Redesigning a nanobody against a bacterial DUF2239 protein

We start with a nanobody that sits against the largely helical C-terminal end of its target, a bacterial protein of the DUF2239 family.

The target sequence, which may cover just one domain, is: MEETFTAFEGSRRVAAGSRAELTERLIAAGYRPGAPLLVFSDLTGQETDLDLTGRQMPAVPRGRGRPKLGVRAKEITLLPRHWDWLARQRGGASATIRRLIDTAMKAPDTGARRDAAFRFCNAIAGDLPGFEEAMRALYAGKGFADAVAHWPRDIRAHAVRLAEPG

The starting nanobody is: QVQLQESGGGLVQAGGSLRLSCAASGSGFIISPVDWDRQAPGKQRELVATITSSGSTNYADSVKGRFTISRDNAKNTVYLQMNSLKPEDTAVYYCNALIKESGGPYENYWGQGTQVTVSS

Structure prediction before any mutation:
């Protein structure tokens, strides 16, 4: 899944999308290098910079010509008890590991979501009233939307989106 | 699809009262904080009152003591009781709600607004 980003000008949400999509939309909307924008990852909540000069990124060069579809082999080391367990699984070790990883990737990661919301709020809302109470509610896992209710509307909406379990 | 609709606006003499309603229609959503904003001619939209899902409220200084925001979660409706109205309260009143539709993220939804006119 491609990582997406959200751009803010002050407290107003301006646009969102993949890094390339967001960059193109901001340039098309007239933003230039040095514009007063804060841009955050929708996955991690971390602030990032965009290249608003309009310079195209080089196309990814083709390496060996073999498409990168399907599976790739890499060496991993597991404990003997892990190999014993995998050997008993229907479909074999590789299929089992892929299934477990897919399951883990789909599982809610409330800690990572809370950290993403914290990073966003700390960067853009750290001086807002009730910030400390909001962070306590965020990590308590309840009452966060109420705790940020009096923040600017676009900031509170994005904070709540980042904190959502899924 | 969730829709917000304001009602209850109209013409009233100074000192009078009105009650505005903001009703959310549709199914499969959760309403979080709701705001009432207003926009007078030639002015920027301003926040008037906020109510949280738990019922906590906050008001702009210009309306404290005169306006009361409340909610009925069973009806998905938020109210703004406006008492002791002044000509300065003349504006289009909008509701905004932070809403999560089933399977989607929280988003801000706006109603279309209702006109309140307070004559002197």
């Amino acid at each position: 899944m491609e990582e997406t980003f959200t751009a803010f000008e002050g407290s107003r949400r301006v646009a969102a999308g993949s890094r390339a999509e967001l960059t193109e939309r901001l340039i098309a909307a007239g933003y230039r290098p040095g514009a007063p924008l804060l841009v955050f990852s929708d996955l991690t909540g971390q602030e990032t910079d965009l290249d608003l000069t309009g310079r195209q990124m080089p196309a990814v060069p083709r390496g060996r010509g073999r498409p990168k579809l399907g599976v790739r082999a890499k060496e991993i080391t597991l404990l003997p008890r892990h190999w014993d367990w995998l050997a008993r699984q229907r479909g074999g070790a590789s299929a089992t590991i892929r299934r477990l990883i897919d399951t883990a990737m789909k599982a809610p990661d409330t800690g990572a979501r809370r950290d993403a919301a914290f990073r966003f709020c700390n960067a853009i809302a750290g001086d807002l009233p009730g910030f400390e109470e909001a962070m306590r509610a965020l990590y308590a896992g309840k009452g966060f939307a109420d705790a940020v209710a009096h923040w600017p509307r676009d900031i509170r909406a994005h904070a709540v989106r980042l904190a959502e379990p899924g | 699809q969730v829709q917000l609709q304001e009602s209850g606006g109209g013409l009233v003499q100074a000192g009078g009262s009105l009650r505005l309603s903001c009703a959310a229609s549709g199914s499969g959503f959760i309403i979080s904080p709701v705001d009432w904003d207003r926009q007078a001619p030639g002015k920027q939209r301003e926040l008037v009152a906020t109510i949280t899902s738990s019922g906590s409220t906050n008001y702009a200084d210009s309306v404290k003591g005169r306006f009361t925001i409340s909610r009925d979660n069973a009806k998905n409706t938020v109210y703004l009781q406006m008492n002791s109205l002044k000509p300065e309260d003349t504006a289009v009143y909008y509701c905004n709600a932070l809403i999560k539709e089933s399977g989607g993220p929280y988003e801000n939804y706006w109603g279309q607004g209702t006109q309140v006119t307070v004559s002197s």

Numbering runs sequentially along each chain, with no antibody scheme. Every structure and outcome here is computed, and nothing has been measured in the laboratory.

In the middle of the site, the nanobody's D35 forms salt bridges with the target's R153 and R156, and its framework residue D37 also pairs with R153. On one side, CDR2 meets the target's D146 and H150. On the other, CDR3 lies along the target's A157, V160, R161 and E164. A script chooses the mutations, always on the nanobody, and each variant is built from and compared with the best design so far, the incumbent.

We begin with T52→Y and N108→E together. T52, in CDR2, rests against the target's D146, and N108, in CDR3, hydrogen-bonds to the target's D154. With these mutations in place, predicted binding falls sharply, and the model finds no reliable pose. Tyrosine may be too bulky, or glutamate may be repelled by D154, but this pair cannot tell us which.

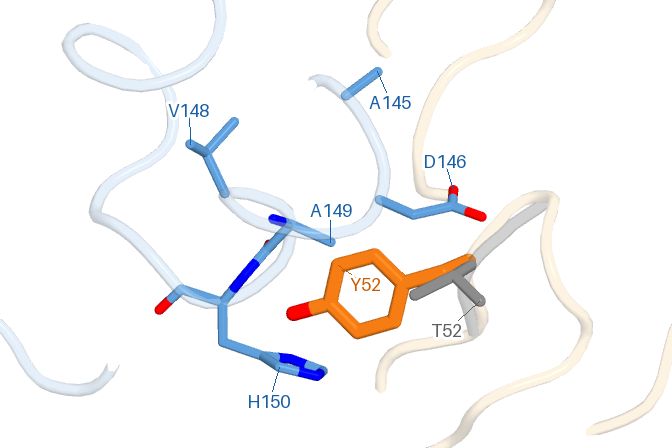
T52→Y near target A145, D146, V148, A149 and H150, with the variant laid onto the earlier pose, the old side chain gray, the new one orange and target residues blue. The close-ups each come from a single predicted structure, whose polar contacts are dashed; the text counts only contacts that most of the models share.

Next come D35→E and N96→D. D35, in CDR1, pairs with the target's R153 and R156, while N96, in CDR3, lies against R153. The variant is predicted to bind far less strongly than the incumbent, with no dependable placement on the target. More acid beside arginines sounds attractive, but a longer side chain could misalign the salt bridges, and another carboxylate could crowd the charges already there.

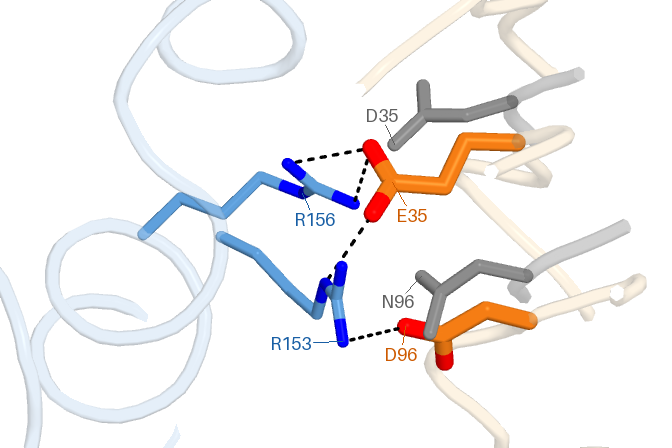
D35→E and N96→D, with target R153 and R156.

Now take N96→V alone, again replacing the asparagine that leans on the target's R153. In silico, affinity improves, and this variant becomes the incumbent. Valine touches the same arginine, so the gain probably lies in the quality of the contact. Arginine has a greasy stem beneath its charged tip, and a compact hydrophobic residue can cover it without burying a polar amide.

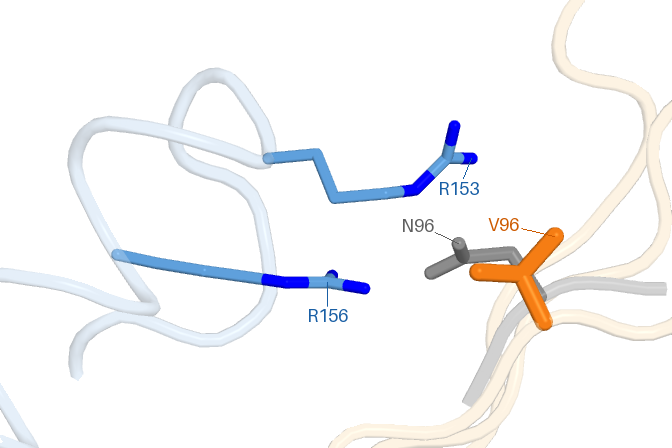
N96→V, with target R153 and R156.

On that background we try S53→T and V96→L. S53, in CDR2, hydrogen-bonds to the target's D146, and V96 contacts R153. With this pair included, the nanobody is expected to underperform the incumbent badly, and no convincing pose emerges. Each mutation adds only one carbon, which suggests a tight fit at one position or both. We keep the serine and the valine.

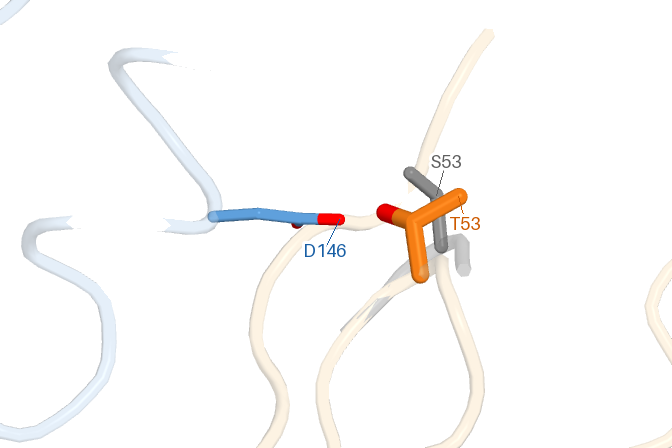
S53→T, with target D146.

We return to T52→Y, this time by itself, replacing the threonine that sits against the target's D146. Predicted binding drops steeply, and again the nanobody has no settled position. So the tyrosine is enough to do the damage, plausibly because its ring cannot fit where CDR2 approaches the target. That leaves the effect of the earlier N108→E unknown.

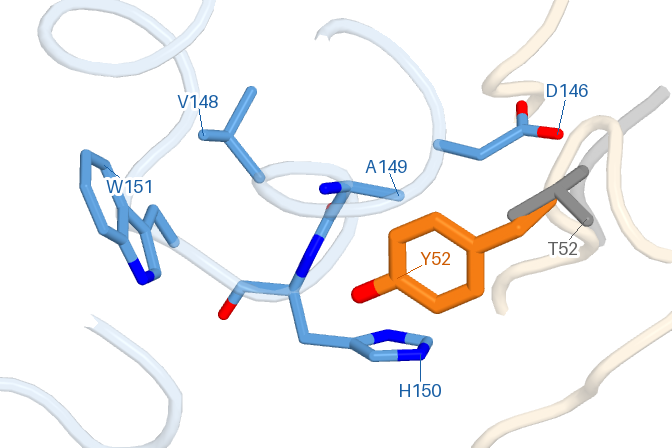
T52→Y, with the variant laid onto the earlier pose, beside target D146, V148, A149, H150 and W151.

The next variant combines S53→Q with G104→S. S53 hydrogen-bonds to the target's D146, whereas G104, in CDR3, has no lasting contact. This variant is modelled to bind about as strongly as the incumbent, which stays. Glutamine only grazes D146, S104 still makes no regular contact, and the nanobody's T50 comes away from the target's H150. Unless the mutations offset each other, the serine's hydrogen bond looks dispensable.

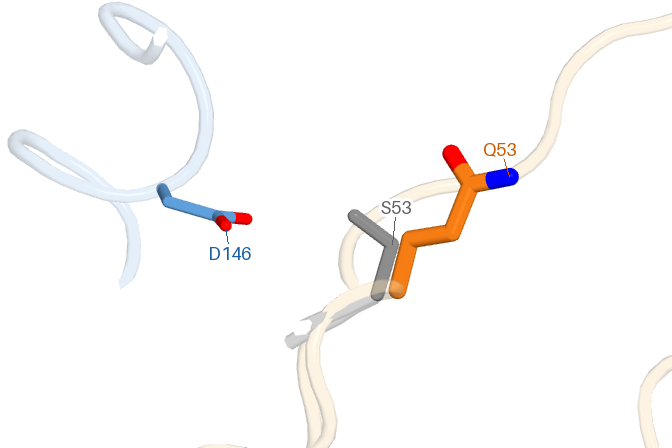
S53→Q, with target D146.

Over in CDR3, we try Y106→W. The tyrosine lies on the target's V160 and E164, and its backbone hydrogen-bonds to R161. Computed affinity is on par with the incumbent, so the mutation is not adopted here. Tryptophan preserves those contacts and adds a hydrogen bond to E164. Either ring seems to cover this patch adequately, and an exposed hydrogen bond may gain little over bonding to water.

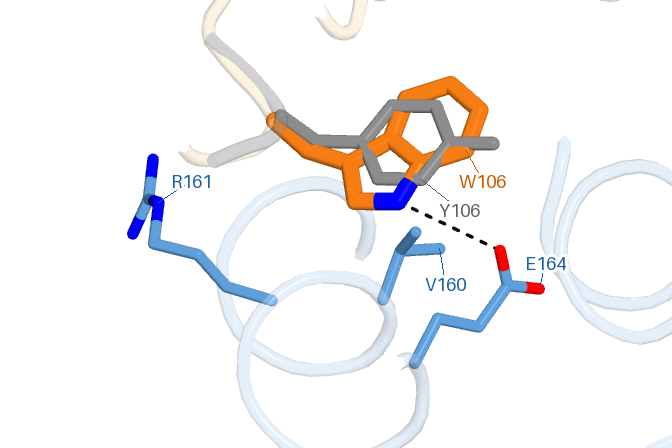
Y106→W, with target V160, R161 and E164.

Back in CDR2, we pair T50→S with S53→N. T50 touches the target's H150, and S53 bonds to D146. With both included, the nanobody is predicted to fall short of the incumbent. S50 no longer holds on to H150, and N53 hardly reaches D146. Yet similar losses accompanied the glutamine variant at no evident cost, so the contacts alone do not explain the decline.

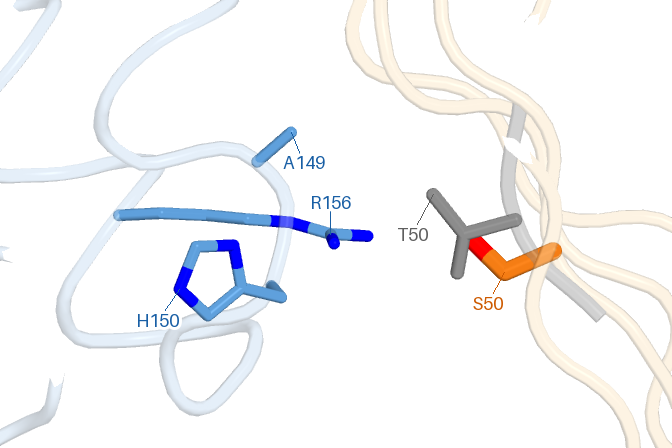
T50→S, with target A149, H150 and R156.

Next door is S54→T, at another serine that hydrogen-bonds to the target's D146. With threonine in place, predicted binding stays level, and the incumbent is unchanged. The new side chain only brushes D146. Perhaps the neighbouring residues hold the loop well enough that this bond can be spared.

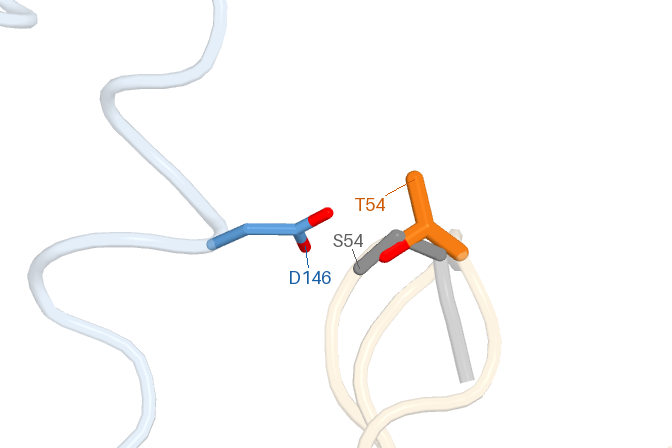
S54→T, with target D146.

Now T57→A comes together with Y106→W. T57, in CDR2, just skims the target's H150, and Y106 has its contacts with V160, R161 and E164. The variant is predicted to bind more strongly than the incumbent, and both mutations are carried forward. A57 has no consistent target contact. W106 keeps the tyrosine's contacts, hydrogen-bonds to E164 and also presses against R161. Since tryptophan alone made no difference, the gain seems to need the alanine, by itself or in combination, though the contacts do not show why.

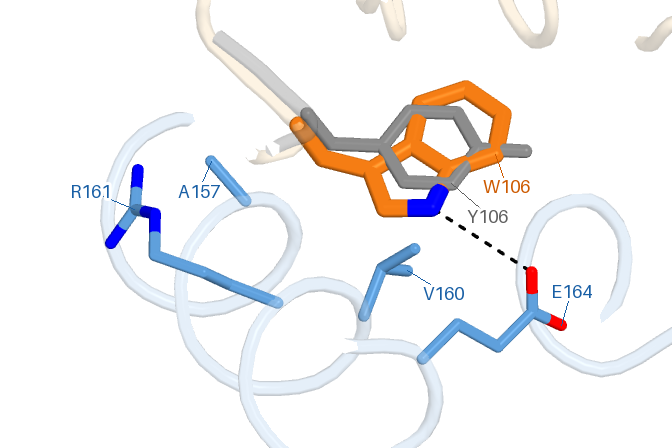
Y106→W, with target A157, V160, R161 and E164.

From here we test S53→D, where the serine bonds to the target's D146 through both side chain and backbone. In silico, affinity declines relative to the incumbent. D53 keeps only the backbone bond, and the neighbouring S54 loses its own backbone bond to D146. The likely cause is repulsion between the aspartates, a cost the neutral glutamine would not have paid.

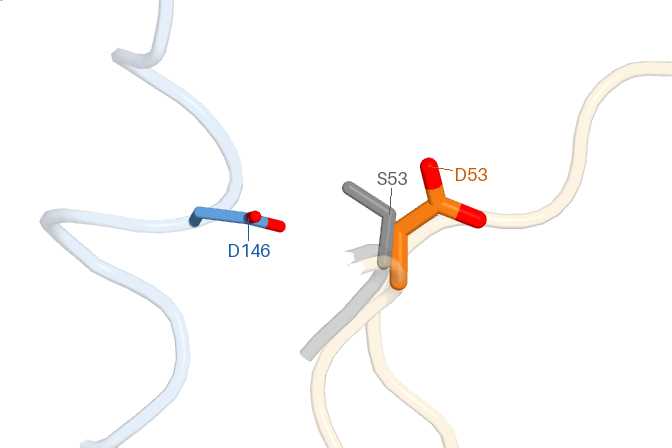
S53→D, with target D146.

Then we have D35→Y and V96→Y. D35 supplies salt bridges to the target's R153 and R156, and V96 sits against R153. With these tyrosines, the nanobody is expected to trail the incumbent by a wide margin, and the model cannot place it with confidence. Aromatic rings can stack on arginine, but this pair removes a complementary charge and adds considerable bulk at the centre of the site. Either could be responsible.

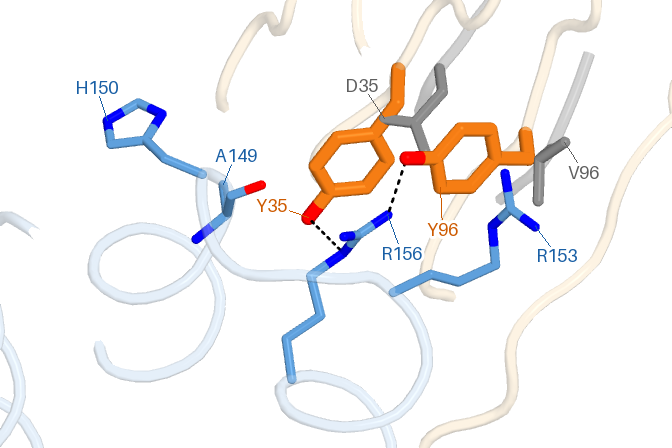
D35→Y and V96→Y, with target A149, H150, R153 and R156.

We move to P33→W in CDR1, where the proline rests on the target's A149 and R156. With tryptophan in place, predicted binding falls a long way. The ring hydrogen-bonds to the backbone of A145 and touches A145, V148, R156, A157 and V160, while the contact with A149 goes and the nanobody's T50 leaves H150. That looks like a rich interface, so the contacts do not account for the result. Possibly so wide a ring fits only with strain.

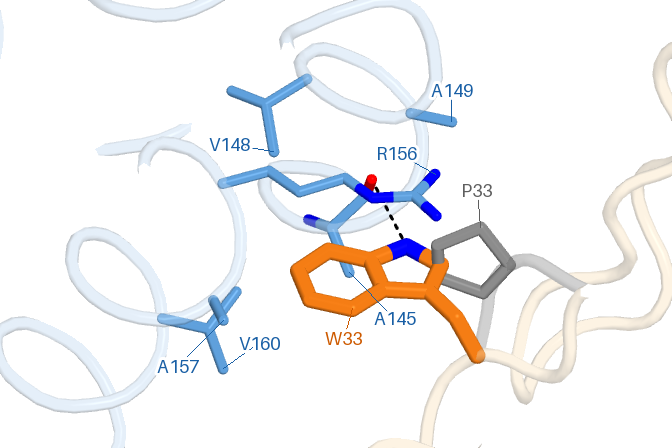
P33→W, with target A145, V148, A149, R156, A157 and V160.

At the same position we try P33→Y, again replacing the proline on the target's A149 and R156. This variant is modelled to bind more strongly than the incumbent and takes its place. Tyrosine keeps both contacts, extends to A145 and V160, and hydrogen-bonds to the backbone of A145. CDR2 adjusts: T52 gains a hydrogen bond to D146, S53 loses its bonds there, and T50 leaves H150. The narrower ring probably fills a space that proline leaves partly empty and tryptophan overfills.

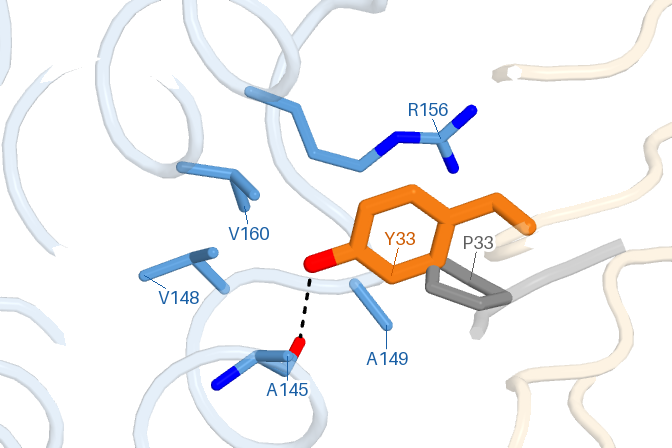
P33→Y, with target A145, V148, A149, R156 and V160.

Now consider Y33→G, which removes the side chain touching the target's A145, A149, R156 and V160. Computed affinity drops far below the incumbent's. Glycine makes only glancing contact with A149 and R156. S53 recovers its bonds to D146 and W106 reaches A145, but these do not compensate. An unfilled space, and perhaps a looser CDR1, would explain the loss.

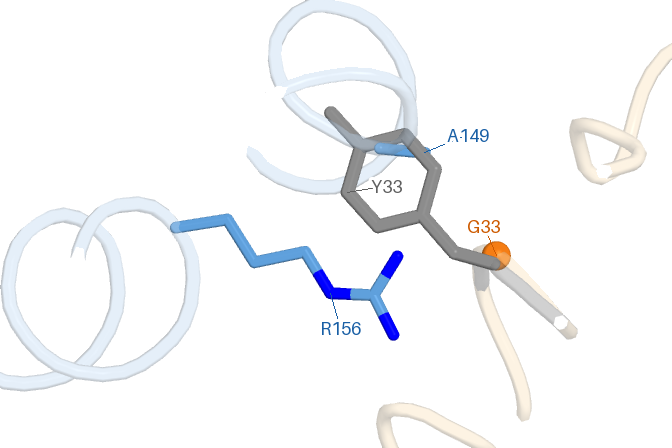
Y33→G, with the old binder laid onto the new pose, beside target A149 and R156.

The best design overall therefore carries P33→Y, T57→A, N96→V and Y106→W. It is predicted to bind far better than the starting nanobody, with a confidently modelled interface.

Its sequence is: QVQLQESGGGLVQAGGSLRLSCAASGSGFIISYVDWDRQAPGKQRELVATITSSGSANYADSVKGRFTISRDNAKNTVYLQMNSLKPEDTAVYYCVALIKESGGPWENYWGQGTQVTVSS

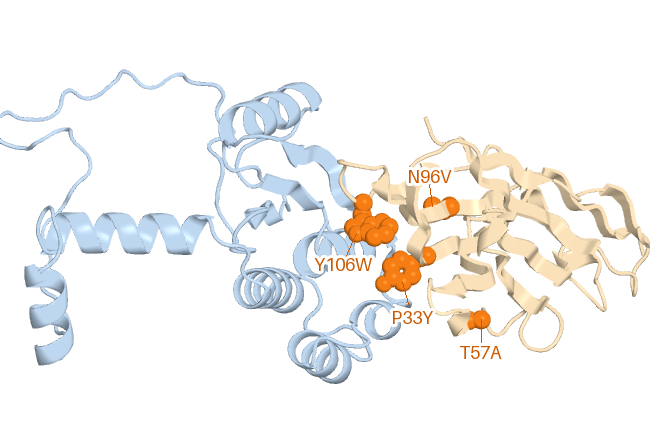
The final complex, with the target pale blue, the nanobody pale orange and the side chains that differ from the start as orange spheres.

So what does this target want? The predictions favor a well-fitted aromatic at nanobody position 33, where tyrosine spans the target's A145, A149, R156 and V160, and both tryptophan and glycine fare much worse. Around the target's R153 and R156, they favor keeping the aspartates at 35 and 37 and placing a compact valine at 96. Larger or acidic replacements at 96, and any change at 35, appear only in poorly scoring pairs, so their individual costs remain uncertain.

Along the target's helix from A157 to R161, the modelled interface uses the nanobody's L98, P105 and an aromatic at 106, with E107 pairing with R161. Of these only 106 was varied, and the best design has tryptophan there alongside alanine at 57. Facing the target's D146, the predictions favor a small threonine at 52 and neutral polar residues at 53 and 54, whose individual hydrogen bonds seem negotiable. They warn against a bulky ring at 52, a negative charge at 53, and assuming that more contacts make a better fit.